Mutating a minibinder against a Burkholderia DUF7689 protein

The target was a DUF7689 domain-containing protein from Burkholderia.

Target sequence: MTFSDDEHRAVKGLFPSLADDTFKITSPRTHDYNCIAWAAGDQGNWWWPDGMNYWPDGLPLDDSIDNFVKAFEGLGYERCDSSGLEDGYEKVVIYAESSRTKHMARQLDDGCWTSKLGNLYDIRHGQPTDVDGQHYGKSQVFLRRPKANGA

Starting binder sequence: MSSFSDRYTDLDLIKILLILEGRNPYFLTPEDRRMLREIKQYARENGMTTKEALKEIIDDLLN

The predicted pose of the binder on its target:
């Protein structure tokens, strides 16, 4: 799928740390799922702890970092120390501002990352910090789980 | 990143918004002009600048 130079420049305008050699728009715009669902591998729902979107049963309805950690622990994730590739594992990262979760990204097989930009595109980006800033706060909590197909 | 708002004019933000909405930033249709009027009206009603309203709309798209 090919996207115009205008679209790439617009996204780089929102996230100036995106690097030309790794940044790519990788989907059409869609409202079908948000960044949290995308990180969880769900392309059919929005996830948010607001009482209106999907959120795992038994977890609180707040945007604390710990709540998002617990949601992903329920998917088999555990906290880890870094964004680096680890054989046999897949990773996600939580972005936050003032201890409030703003975004999540998912690691790709080559060590790059993918983010869903809300109601817009999926993108590929080289590292978690490429989308740090005003919109999503700071990438700060990493989680990993064993890949299901690596066995 | 802290300078996002400082580096963009209203026109720059309008072009970004049109691109992100899948519209032509170089040739405004009547629908585009109505949308821009509605954004300006929203800004006035809420005591904010047009730039501030545009940033809110872009943030809504991202979240």
């Amino acid at each position: 799928m090919t996207f115009s130079d205008d679209e790439h420049r617009a996204v780089k305008g929102l996230f100036p740390s995106l690097a030309d050699d790794t940044f790519k728009i990788t989907s059409p715009r869609t409202h079908d799922y948000n960044c949290i669902a995308w990180a969880a591998g769900d392309q059919g729902n929005w996830w948010w702890p607001d009482g209106m979107n999907y959120w795992p049963d038994g977890l609180p309805l707040d945007d604390s970092i710990d709540n998002f950690v617990k949601a992903f622990e329920g998917l088999g994730y555990e906290r880890c120390d870094s964004s680096g590739l680890e054989d046999g594992y897949e990773k996600v990262v939580i972005y936050a501002e003032s201890s409030r979760t703003k975004h999540m990204a998912r690691q790709l097989d080559d060590g790059c990352w993918t983010s869903k930009l809300g109601n817009l595109y999926d993108i590929r980006h080289g590292q978690p910090t490429d989308v740090d800033g005003q919109h999503y706060g700071k990438s700060q909590v990493f989680l990993r789980r064993p890949k299901a197909n690596g066995a | 990143m802290s300078s996002f708002s400082d580096r963009y004019t209203d026109l720059d933000l309008i072009k970004i918004l049109l691109i992100l909405e899948g519209r032509n930033p170089y040739f405004l249709t009547p629908e585009d002009r109505r949308m821009l009027r509605e954004i300006k009206q929203y800004a006035r009603e809420n005591g904010m600048t047009t730039k501030e309203a545009l940033k809110e709309i872009i943030d809504d798209l991202l979240n």

Every structure and every effect on binding here was computed, so take them as presumably sensible estimates and not as measurements.

The first candidate carried L61A and L62F, at the end of the binder's third helix. Leu61 had rested against the target's Leu120, Leu62 had nestled among its Leu14, Phe15, His135 and Tyr136, and both made backbone hydrogen bonds across the interface. Introducing the pair sharply lowered the predicted affinity. No reliable bound arrangement emerged. Alanine may have been too small or phenylalanine too bulky, but the two effects could not be separated.

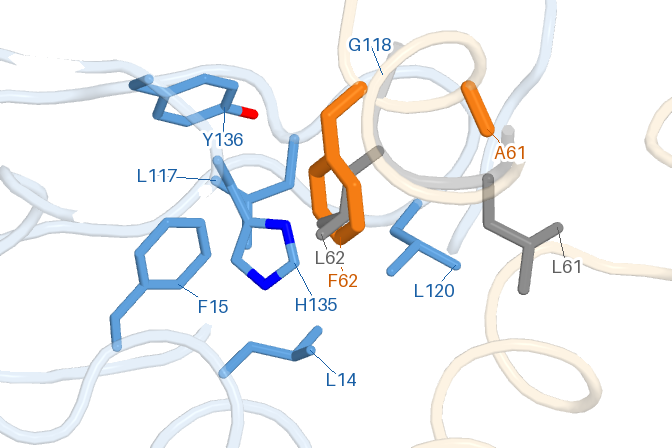
L62F and L61A are shown with the target's Leu14, Phe15, Leu120, His135 and Tyr136, with old side chains in gray, new ones in orange and target residues in blue. The close-ups each come from a single predicted structure, whose polar contacts are dashed; only those that persist from model to model count as bonds in the text.

Next came F4Q, in the binder's opening loop, and L20E, in its first helix. Phe4 had lain against the target's Gly13, Leu14 and Gln134, and Leu20 against its Ala10, Leu14 and Leu120. There was reason to expect much weaker binding. Neither new residue kept a stable contact, and the binder shifted on the target. Polar side chains were probably poor partners for the greasy surface around the target's Leu14.

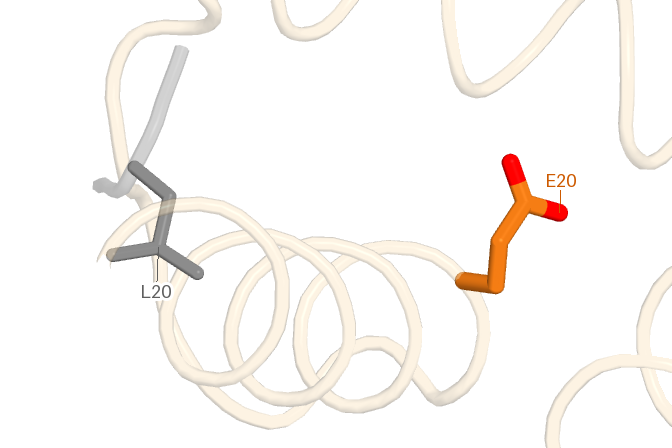
L20E is shown with the old binder laid onto the new pose, and no target residue near enough to draw.

The third candidate combined Y26F and D60L. The binder's loop residue Tyr26 had touched and hydrogen-bonded to the target's Asp6, while its Asp60, in the third helix, bonded through the backbone to the target's Asn119. This was likely a poorer binder than the working design, still the starting sequence. Leu60 kept the backbone bond, but Phe26 only grazed Asp6. Losing the tyrosine hydroxyl, a good donor to a carboxylate, was a plausible cause.

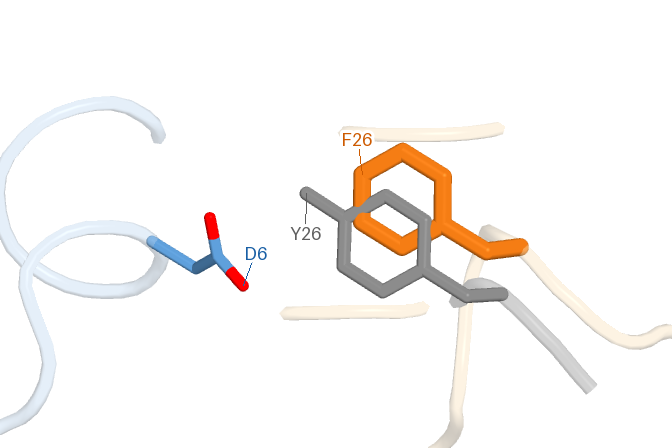
Y26F is shown beside the target's Asp6.

S3R and N63H changed the two ends of the binder. Ser3 had no lasting contact, and Asn63 only brushed several target residues, including His135 and Tyr136. The predicted call was enhanced binding. Arg3 found no steady partner, but His63 settled against the target's His135 and Tyr136 and hydrogen-bonded to the His135 backbone. A ring that could both pack and bond probably suited that aromatic spot, although neither mutation was tried alone here. Both entered the working design.

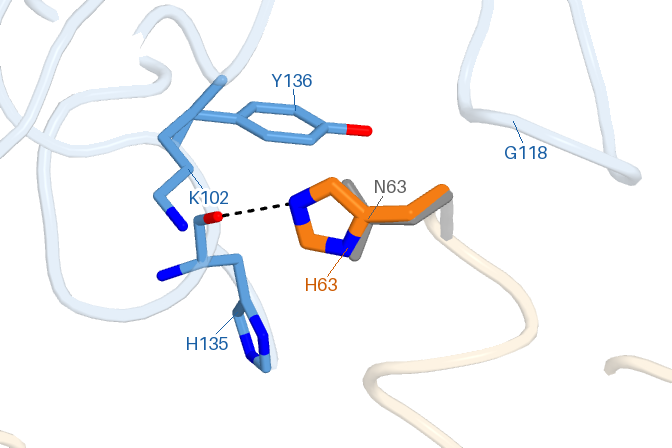
N63H is shown with the target's Lys102, Gly118, His135 and Tyr136.

Then came E21L in the first helix and K55D in the third. The binder's Glu21 had skimmed the target's Arg29, and its Lys55 had no stable partner. With the working design as the baseline, the pair raised the computed affinity. Leu21 still only skimmed Arg29, whereas Asp55 hydrogen-bonded to the target's Gln134. Elsewhere, the binder's Arg7 gained a bond to the backbone of the target's Gly13, and its Leu20 gained contact with the target's Leu14. These additions may together have explained the improvement, and both mutations were carried forward.

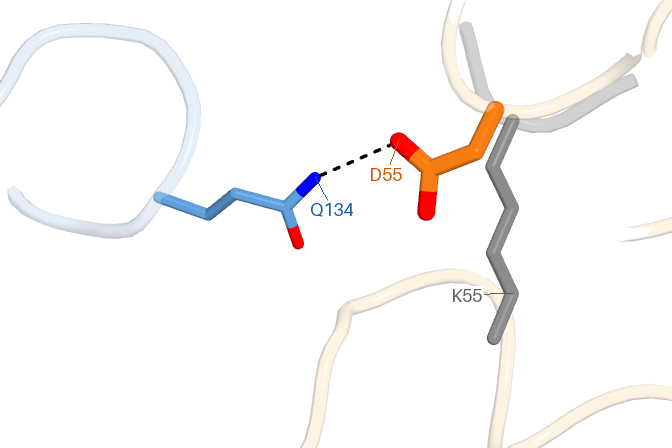
K55D is shown beside the target's Gln134.

The next candidate paired F4Q with H63W. Phe4 had been touching the target's Gly13, Leu14 and His135, with a backbone bond to its Gln134, while His63 held its His135 and Tyr136. Introducing these mutations lowered the modelled affinity. Gln4 bonded to the target's Leu14 backbone and met its Pro16, and Trp63 turned to its Trp46 and Trp48. Other contacts appeared too, but the binder's Arg7 and Asp55 lost their hydrogen bonds. The new interactions apparently did not repay those given up.

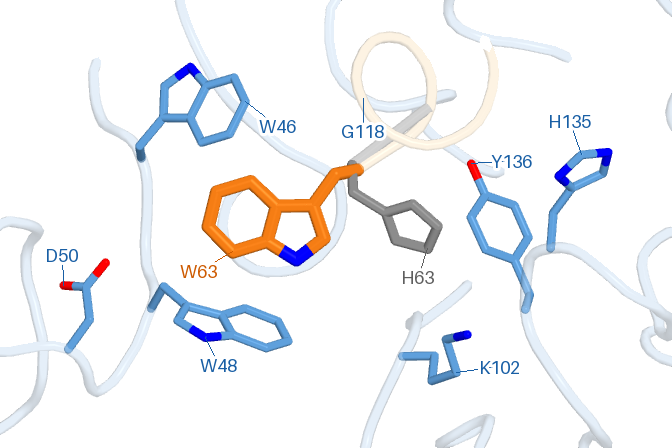
H63W is shown with target residues including Trp46, Trp48, His135 and Tyr136.

F4T and H63V changed the same binder residues, the phenylalanine by the target's Leu14 and the histidine by its His135 and Tyr136. The prediction gave reason to expect weaker binding. Thr4 hydrogen-bonded to the target's Gln134 and His135, while Val63 made only glancing contacts. As with glutamine, polar bonds at position 4 may have been a poor trade for a ring's broad surface, though both candidates also removed His63.

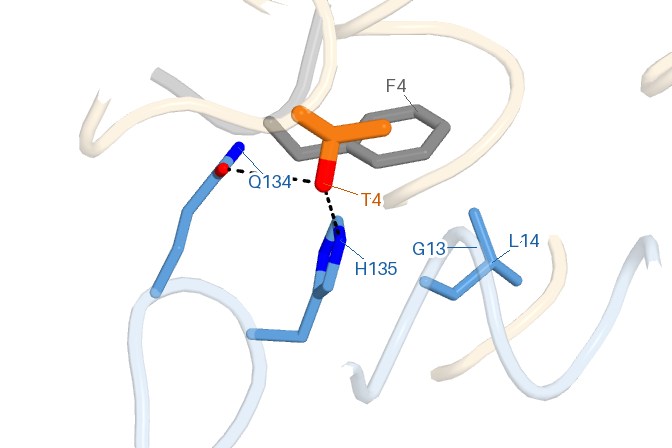
F4T is shown with the target's Gly13, Leu14, Gln134 and His135.

Another candidate carried L61F and L62I, where Leu61 had leaned on the target's Leu120 and Leu62 had filled the pocket formed by its Leu14, Phe15, His135 and Tyr136. The result was likely a poorer binder than the working design. The backbone bonds survived, and Phe61 lay against the target's Asn119 and Leu120. Ile62 also reached Leu120, but lost Phe15 and its packing against Tyr136. Isoleucine branches closer to the backbone than leucine, so shape may have mattered as well as greasiness.

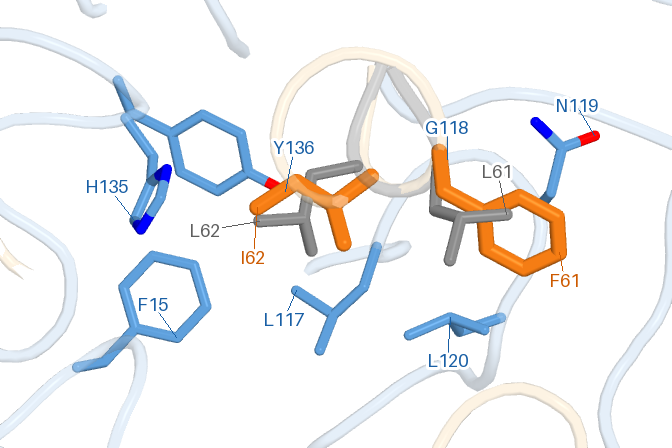
L62I and L61F are shown with target residues including Phe15, Asn119, Leu120, His135 and Tyr136.

L20E was then combined with H63Y. Leu20 had touched the target's Leu14 and Leu120 and bonded through its backbone to the target's Arg29, and His63 had sat against the target's His135 and Tyr136. The predicted call was greatly reduced binding. The binder could not be placed with any confidence. Both candidates containing Glu20 fared badly, which suggested a cost for burying charge among leucines, though neither isolated it.

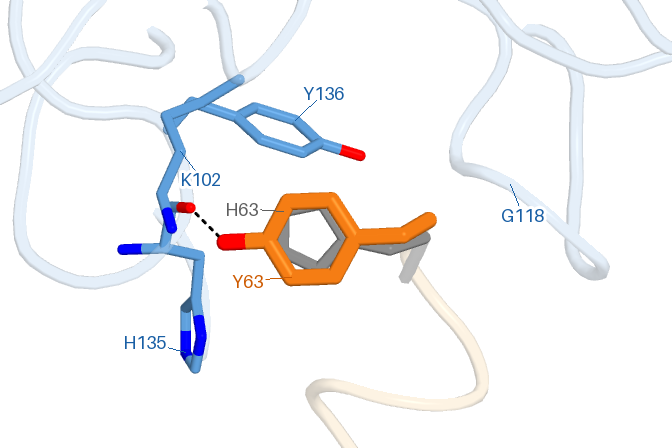
H63Y is shown with the target's Lys102, Gly118, His135 and Tyr136.

I19F and D59N followed. Ile19, in the first helix, had lain against the target's Asp6 and Glu7, with a backbone bond to its Arg29. Asp59, in the third, had hydrogen-bonded to the target's His135. Relative to the working design, the predicted affinity fell steeply. Asn59 kept its bond, but Phe19 held only Asp6, and the binder's Tyr26 lost its bond to that residue. The larger ring may have disturbed this edge of the interface, and removing the charge at position 59 could also have contributed.

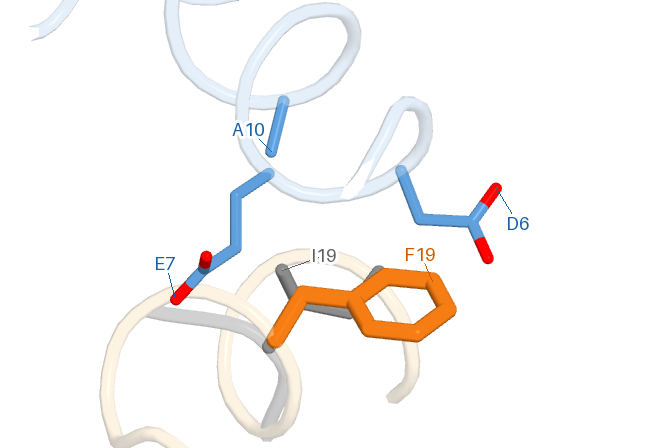
I19F is shown with the target's Asp6, Glu7 and Ala10.

Y8D and G22F altered two binder loops, where Tyr8 had lightly touched the target's Gly13, and Gly22 its Arg29. Introducing them greatly lowered the expected affinity. Neither replacement held on to the target, and the binder's Phe4 lost its contacts with the target's Gly13, Leu14 and Gln134. The damage was perhaps indirect: a ring at position 8 may have supported the opening loop, and glycine may have permitted a turn that phenylalanine resisted.

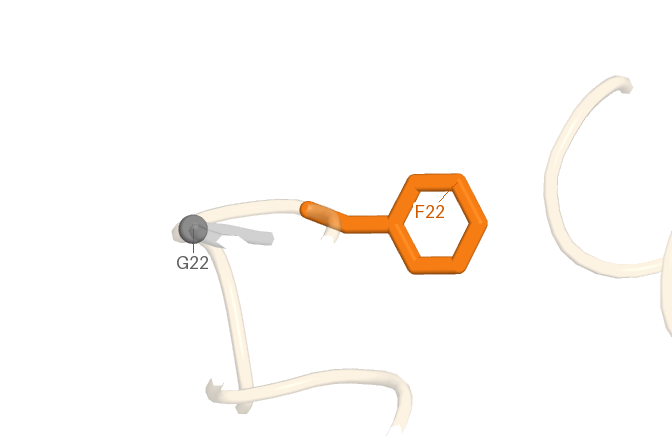
G22F is shown with the old binder superimposed on the new pose, and no target residue within drawing range.

The next candidate carried Y8F, at that same tyrosine beside the target's Gly13, and E45D, at a second-helix position with no regular target contact. There was reason to expect stronger binding. Phe8 now sat against Gly13, which the binder's Phe4 gave up, while Asp45 stayed out of contact. The binder's Arg7 also reached the target's Pro16, and its Leu62 the target's Leu117. Without its hydroxyl, the ring may have fitted better over glycine, although a contribution from Asp45 could not be excluded. Both mutations joined the working design.

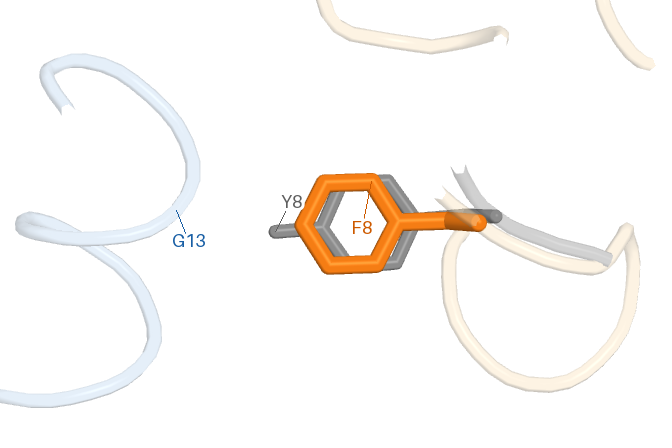
Y8F is shown beside the target's Gly13.

L61H and L62V replaced the binder leucine lying on the target's Leu120 and its neighbor in the pocket, which now included the target's Leu117. This candidate was predicted to be a poorer binder than the working design. His61 touched the target's Asn119 and Leu120 and hydrogen-bonded to Asn119. Val62 kept its backbone bonds and the target's His135 and Tyr136, but lost Leu14, Phe15 and Leu117. Valine was probably too short to fill the space.

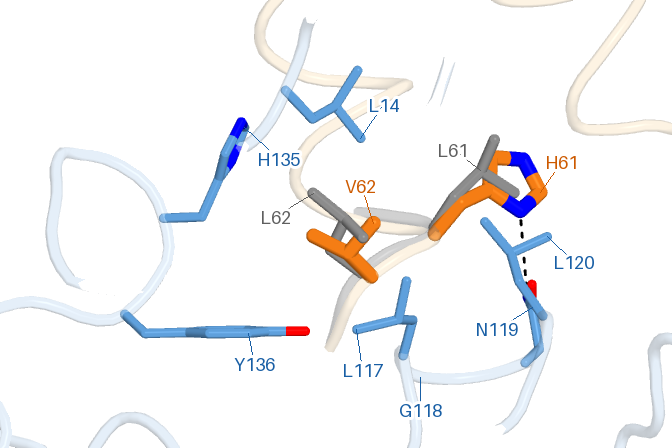
L62V and L61H are shown with target residues including Leu14, Leu117, Asn119, Leu120, His135 and Tyr136.

Then came L20T and D59T. Leu20 had covered the target's Ala10, Leu14 and Leu120 and bonded to its Arg29, while Asp59 bonded to its His135. The prediction called for a large reduction in binding. Thr20 retained only Leu120, and Thr59 scarcely reached His135. Despite some new contacts elsewhere, the binder's Ile19 and Asp55 also lost hydrogen bonds. Threonine seemed to offer neither leucine's nonpolar reach nor aspartate's bonding geometry.

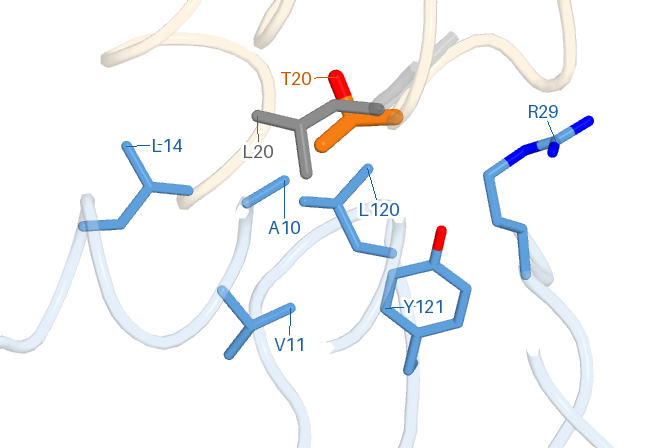
L20T is shown with target residues including Ala10, Leu14, Arg29 and Leu120.

R3S and Y26D changed Arg3, which by now rested on the target's Gln134, and Tyr26, the hydrogen-bond partner of the target's Asp6. Taking the working design as the baseline, they lowered the computed affinity. Ser3 only brushed Gln134, and Asp26 had no stable contact. A short, negative side chain would be a poor match for Asp6, and, as with Y26F, the missing hydroxyl offered a likely partial explanation.

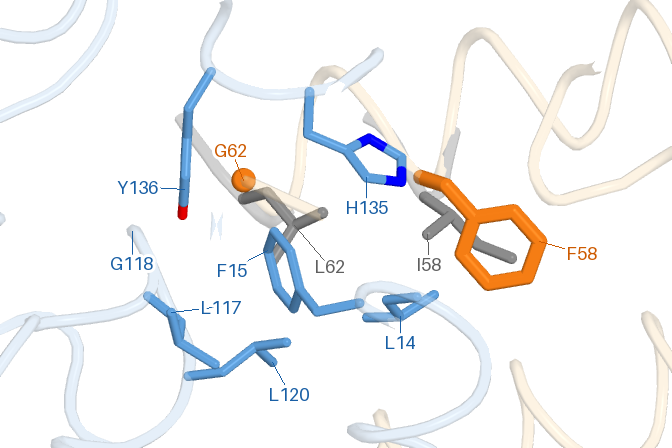
R3S is shown beside the target's Gln134.

Correction of order aside, the pocket was also probed by I58F and L62G.

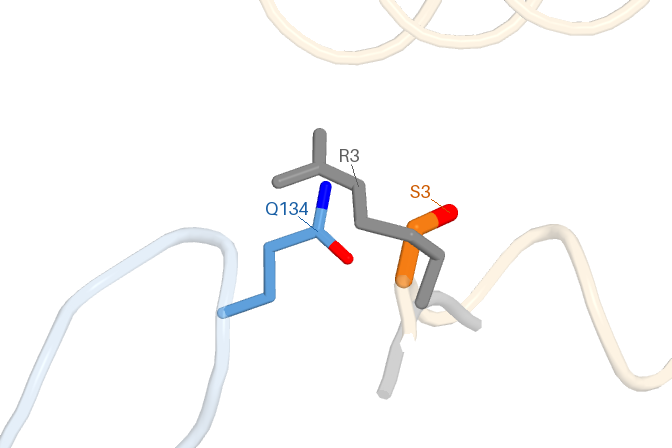

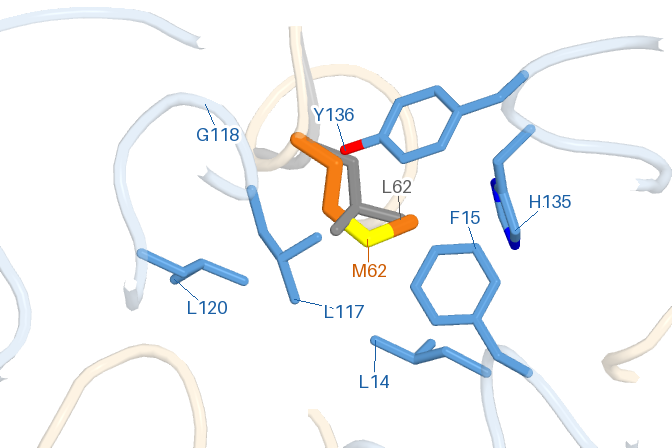

MSRFSDRFTDLDLIKILLILLGRNPYFLTPEDRRMLREIKQYARDNGMTTKEALDEIIDDLLH

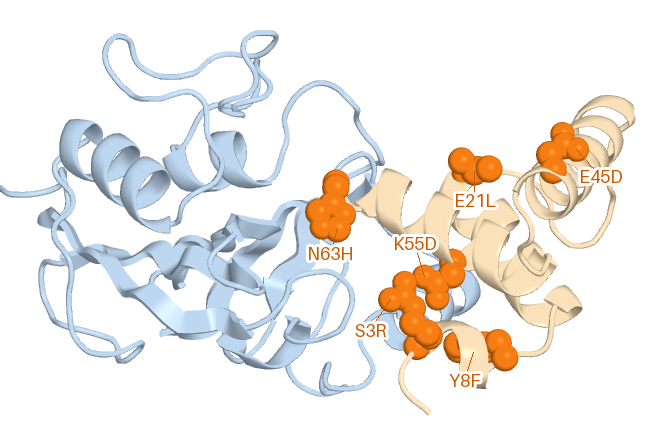